A nanobody against a phage ABA sandwich domain protein

The target was a phage ABA sandwich domain-containing protein from Burkholderiales: MEDRDFLKLAAKAAGLPLSSEWDSAREGILIGEGAGDLKPWNPLADNGEALQLAVTLRLWLHVEKYGASARRPGDAWLGCEAHKYGGIEAATRRAIVRVAAAIGKEQ

The starting binder was a nanobody of 123 residues: EVQLVESGGGVVQPGGSLRLSCAASGFTDIIFLMYWYRQAAGIERELIASIFPGGAARYVDSVKGRFTISRDNSENTMYLQMNSLRAEDTGLYYCASDDSSRDSVDLEENLYWGQGTLVTVSS

The predicted pose of the binder on its target:
């Protein structure tokens, strides 16, 4: 599954108005409620967007030296290794997005 | 080629104890999260415990206080000490770990799996 597919599902989980298009110049999927009100969204690359996504979904996080993981209560902990994703911040963002995408697929 | 091999399953009376082991091989880096799952007949496979490389552990409520997960990073081995066993603990116990080559939204599809070791708790 490609990153933009994860982002589409994560946006769905968060209730964001998805336009479904990738914006290469802005490096994100476009969200908004009309053609003139679109903004890029990429919590895989943006710490603030990832944090807000985790807050919106009330995710549990576990962050340590080697990686990070996220879950909802009752779900499995699945993690992202720091060395695989370019550091602990990137691994944390990816763990958040992966869980959010799993939630979005359920909807 | 990653392999996870469970051992230590067997038949035990209620109230008894068992210690499961999972030997991991074929990893090129430190193994991040490792997990124990179990599956009773006719029931979906369930996560019961997980452990981070630093030793932080998480448990589902049904085993909390009775089961202890641990790991030895130098030997790439994980353990599950199961005490106060009950009939409902009967099932196949699987070792699992993250498979970073997979990227499915179905989170359990992103795991390496062992073959399972059978635990039978019967009077």
């Amino acid at each position: 599954m490609e990153d933009r597919d994860f982002l589409k599902l994560a946006a769905k989980a968060a209730g964001l108005p998805l336009s479904s298009e990738w914006d290469s110049a802005r490096e994100g999927i476009l969200i908004g409620e009309g053609a003139g009100d679109l903004k890029p969204w990429n919590p895989l690359a943006d710490n603030g967007e990832a944090l807000q996504l985790a807050v919106t979904l009330r995710l549990w996080l576990h962050v340590e030296k080697y990686g990070a993981s996220a879950r909802r209560p009752g779900d499995a902990w699945l993690g992202c290794e720091a060395h695989k994703y370019g550091g602990i911040e990137a691994a944390t963002r990816r763990a958040i997005v992966r869980v959010a995408a799993a939630i979005g697929k359920e909807q | 080629e990653v392999q996870l091999v469970e051992s230590g399953g067997g038949v035990v009376q209620p109230g008894g104890s068992l210690r499961l082991s999972c030997a991991a091989s074929g990893f090129t880096d430190i193994i991040f999260l490792m997990y124990w799952y179990r599956q009773a007949a006719g029931i979906e496979r369930e996560l019961i415990a997980s452990i981070f490389p630093g030793g932080a552990a998480r448990y589902v409520d049904s085993v909390k206080g009775r089961f202890t997960i641990s790991r030895d990073n130098s030997e790439n081995t994980m353990y599950l000490q199961m005490n106060s066993l009950r009939a409902e603990d009967t099932g196949l116990y699987y070792c699992a770990s993250d498979d970073s080559s997979r990227d499915s939204v179905d989170l359990e599809e992103n795991l390496y799996w062992g073959q399972g070791t059978l635990v039978t708790v019967s009077s």

The site spanned target strands bearing H62, E64 and L78 to E81, loops bearing Y66 and W77, and helices bearing F6, H83, R98 and K105. The binder's CDR1 and CDR2 lay mainly over the strands and loops, while CDR3 reached the helices. Residues are numbered sequentially along each chain, without an antibody numbering scheme. All structures and outcomes here were computed, and none was measured in an experiment.

After the changes I30L and R102W, the binder was predicted to bind much as before. Leucine lay against target Y66 as isoleucine had. Tryptophan reached target L78 and R98, whereas arginine had lacked a stable partner, but binder D103 left target F6. The gains and losses may have cancelled, and the starting binder remained the parent sequence.

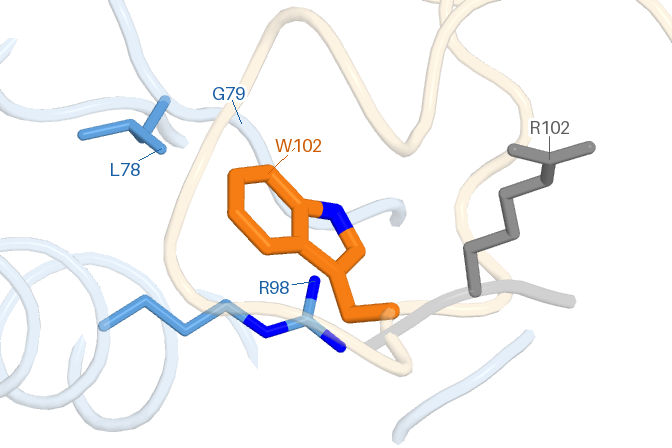
R102W is shown near target L78, G79 and R98, with the old side chain gray, the new one orange and target residues blue. Here and below, any dashes link polar atoms that lie close in one sampled model; only those that persist from model to model count as bonds in the text.

For the mutant carrying I30N and L107V, binding was expected to decrease relative to the parent sequence. Binder I30 had rested on target Y66, and L107 on target L78 and A102. The mutant could not be placed reliably, so a loss of nonpolar packing at either position was only a possible cause.

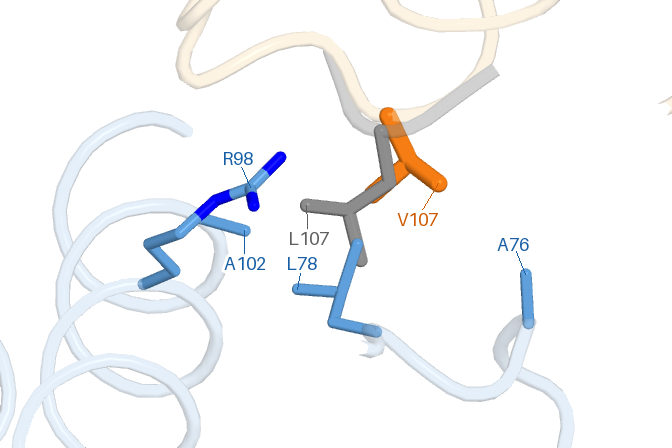
L107V is shown with target A76, L78, R98 and A102.

Once F32Q was in the sequence, predicted affinity was lower. The phenylalanine had covered target E64, Y66 to A68, and G79 to E81. Glycine and alanine leave a strand's backbone accessible to a flat ring, for which flexible, polar glutamine was probably a poor substitute, although the mutant's pose was uncertain.

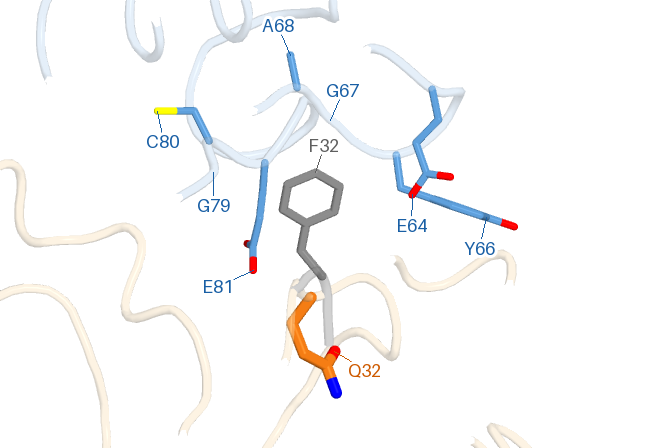
F32Q is laid onto the earlier design's pose, beside target E64, Y66 to A68, and G79 to E81.

For the I30Y mutant, modelled binding persisted essentially unchanged. Tyrosine met target Y66 as isoleucine had, suggesting that this ring accepted an aromatic or an aliphatic neighbour.

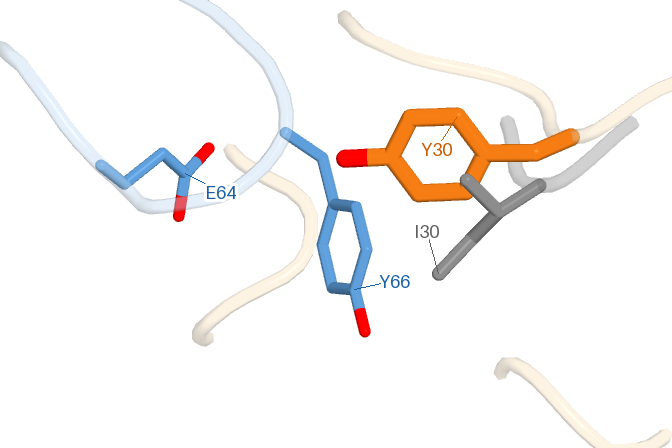
I30Y is shown with target E64 and Y66.

With I30E and D106G, the binder was predicted to underperform the parent sequence. Binder I30 had contacted target Y66, while D106 had only grazed target K105. No dependable pose emerged. As with I30N, a strongly polar residue may have suited Y66 poorly, but a second change again obscured the cause.

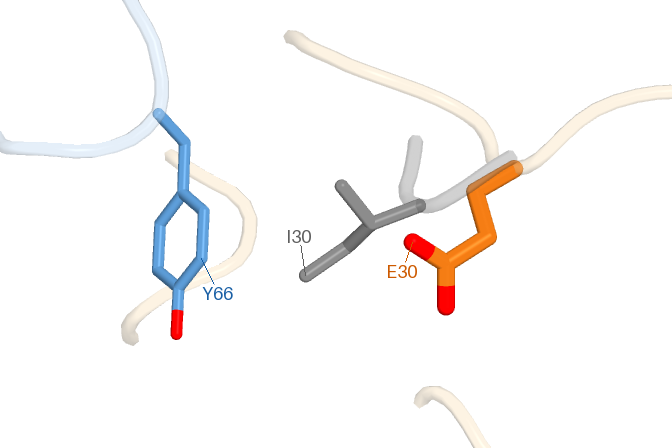
I30E is shown beside target Y66.

After D29T and F52R, computed binding was about the same. Threonine stayed against target H83 without the aspartate's hydrogen bond. Arginine gave up the phenylalanine's contact with target S69 but kept H62 and E64, adding a hydrogen bond to the first and a salt bridge to the second, which may have compensated.

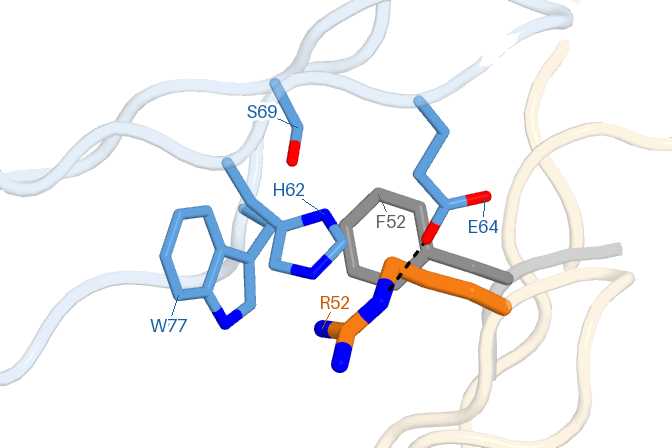
F52R is shown with target H62, E64, S69 and W77.

When A56M and D106E were considered together, binding was expected to increase. Alanine had scarcely reached target H62, whereas methionine lay against both H62 and W77. The longer acid at binder position 106 turned a marginal contact with target K105 into a salt bridge, and the backbone of binder G54 gained a hydrogen bond to target E64. Neither change could be credited alone, and both entered the parent sequence.

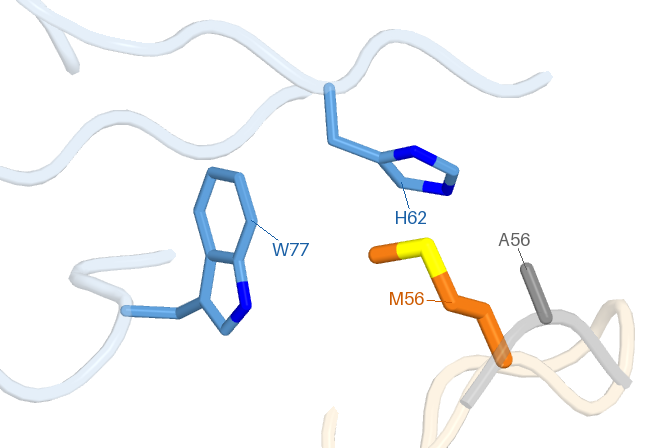
A56M is shown with target H62 and W77.

Once D98L was introduced, predicted affinity was higher. The aspartate had only brushed target G79 and E81. Leucine settled on G79, and binder Y35 gained a hydrogen bond to the backbone of target W77. A nonpolar side chain probably fitted better than an acid over a glycine with a glutamate nearby. The change was kept.

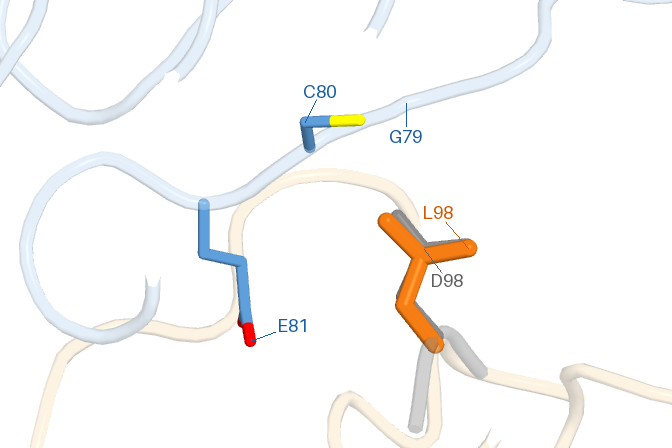
D98L is shown with target G79, C80 and E81.

For the mutant with S50G and F52N, modelled binding deteriorated sharply. The ring had covered target H62, E64, S69 and W77, but asparagine offered only a hydrogen bond to H62. Glycine lost the serine's faint contact with W77, and binder F32 and P53 both left target Y66. Lost packing, a more flexible CDR2, or both could have been responsible.

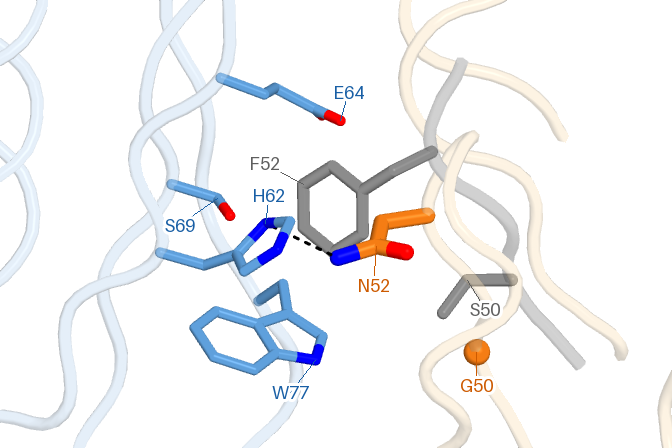
F52N and S50G are shown with target H62, E64, S69 and W77.

With P53S and M56A, the binder was predicted to outperform the parent sequence. Serine exchanged the proline's packing against target Y66 for a hydrogen bond to target E64, while the return to alanine gave up the methionine's packing against target H62 and W77. A hydroxyl is a good partner for a carboxylate, though its contribution was not isolated. Both changes were carried forward.

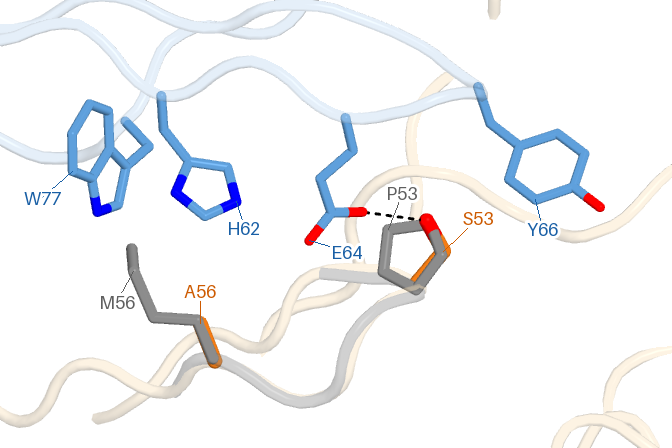
P53S and M56A are shown with target H62, E64, Y66 and W77.

After Y35I and G55R, the binder was predicted to bind more loosely. Isoleucine lost the tyrosine's hydrogen bond to the backbone of target W77, and arginine, replacing a glycine with no stable contact, only skimmed target E64. Binder F32, L33 and L47 also lost target G79, W77 and A76, respectively, suggesting a wider disturbance that either change might have caused.

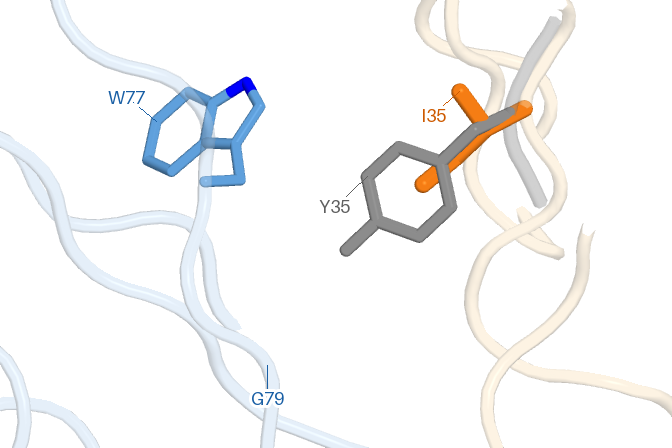
Y35I is shown with target W77 and G79.

When E106D was considered alone, binding was expected to stay level with the parent sequence. The shorter acid lost the salt bridge to target K105, so that bridge apparently added little in this background. The parent sequence kept its glutamate.

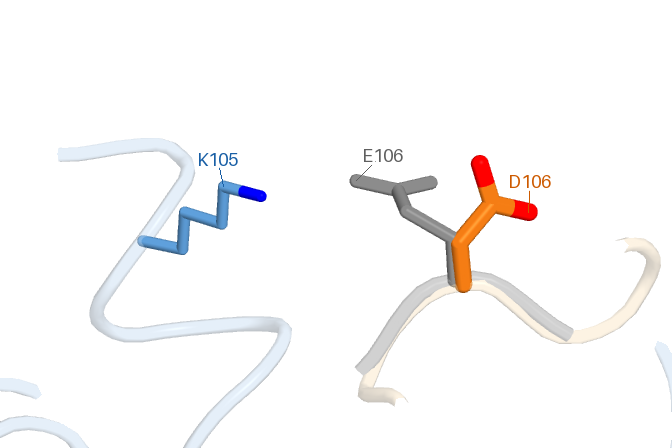
E106D is shown beside target K105.

Once L33R and R58N were in the sequence, predicted affinity was about unchanged. Binder R33 kept the leucine's contact with target W77 and hydrogen bonded to its backbone, while binder Y35 ceased to do so. Asparagine lost the old arginine's packing against target R71 and W77 and its bond to the backbone of target D75, but also removed a positive charge near R71. These effects may have balanced.

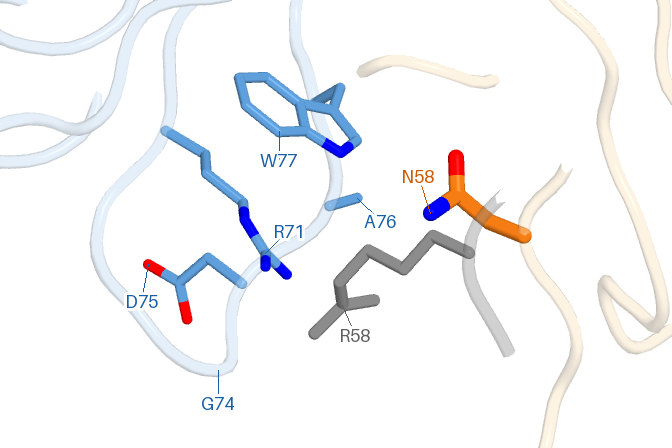
R58N is shown with target R71 and G74 to W77.

For the V105Q mutant, computed binding deteriorated. Valine had nestled among target M1, F6, A101, A102 and K105. Glutamine lost F6 and K105, and the neighbouring salt bridge from binder E106 disappeared. Since that bridge had seemed dispensable, a poor fit of the amide in this largely nonpolar pocket was the likelier cause.

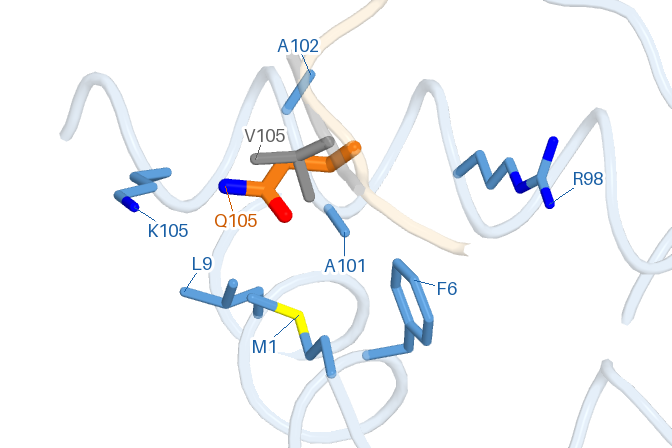
V105Q is shown with target M1, F6, L9, R98, A101, A102 and K105.

With D29T and S50G, the binder was predicted to fall far below the parent sequence. Threonine packed against and hydrogen bonded to target H83, which the aspartate now hardly reached. Glycine lost the serine's light contact with target W77, and binder R58 lost its packing against target R71 and its bond to target D75. S50G had now accompanied two large declines, which hinted that serine supported CDR2, although the change was never examined alone.

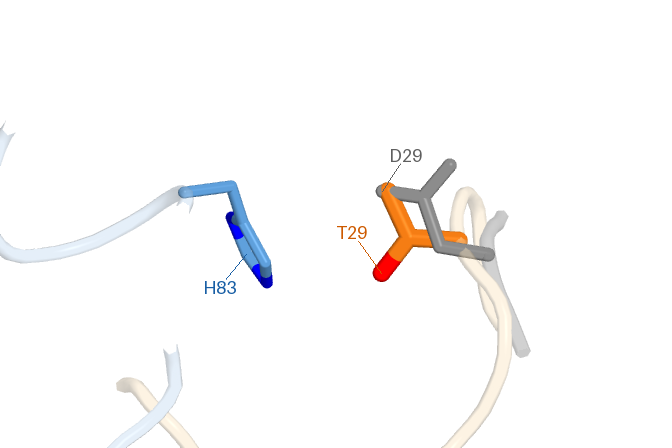
D29T is shown beside target H83.

After D29F and E106D, the binder was expected to bind as before. Phenylalanine made fuller contact with target H83 than aspartate had, and this time binder D106 preserved the salt bridge to target K105. The contacts did not explain why the added packing brought no benefit.

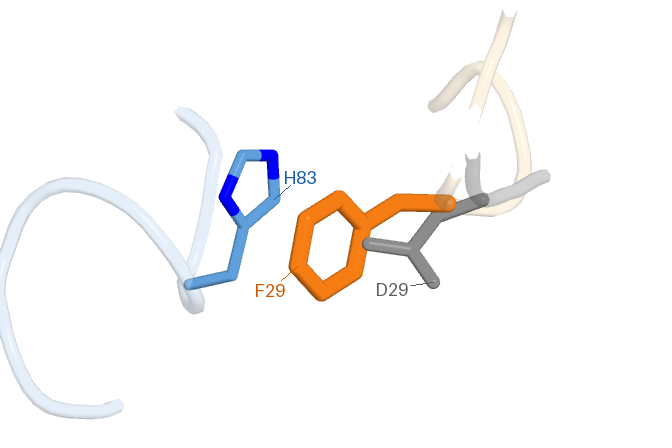
D29F is shown beside target H83.

In the case of the S53D mutant, binding was expected to decrease greatly. Serine had donated a hydrogen bond to target E64, whereas aspartate set a negative charge beside it, and the backbone bond from binder G54 to E64 was lost too. Repulsion and the broken bonds probably outweighed a new contact with target Y66.

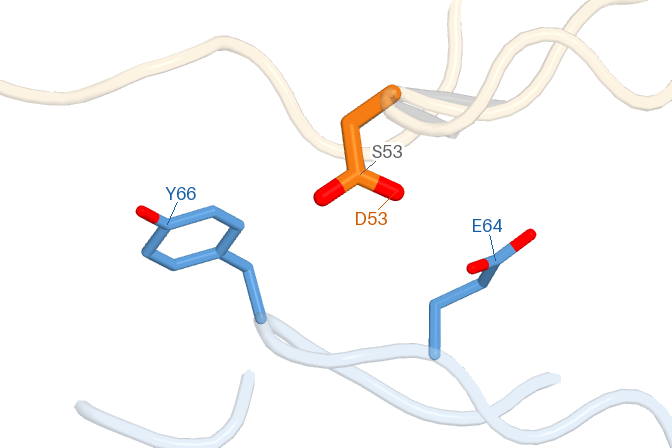
S53D is shown with target E64 and Y66.

The best design overall differed from the start by P53S, D98L and D106E: EVQLVESGGGVVQPGGSLRLSCAASGFTDIIFLMYWYRQAAGIERELIASIFSGGAARYVDSVKGRFTISRDNSENTMYLQMNSLRAEDTGLYYCASLDSSRDSVELEENLYWGQGTLVTVSS

It was predicted to bind far better than the starting nanobody, and its interface was modelled with moderate confidence.

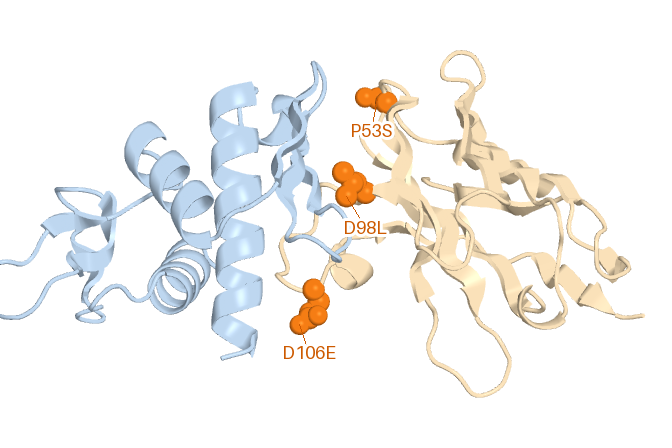
The final complex is shown with the target pale blue, the binder pale orange and the side chains that differ from the start as orange spheres.

For this target, the predictions favored a binder with an aromatic ring at position 32 over the strands, leucine at 98 against target G79, and a compact nonpolar residue at 105 beside target F6. Near target E64 they favored a CDR2 able to donate hydrogen bonds, through S53 and the G54 backbone. Paired changes suggested, less firmly, keeping binder S50 and Y35, a large side chain at 52 and a hydrophobic one at 30. Binder position 29 appeared tolerant, and either acid served at 106. The predictions argued against glutamine at 32 or 105, against both combinations containing glycine at 50, and, most strongly among the single changes, against aspartate at 53 beside target E64.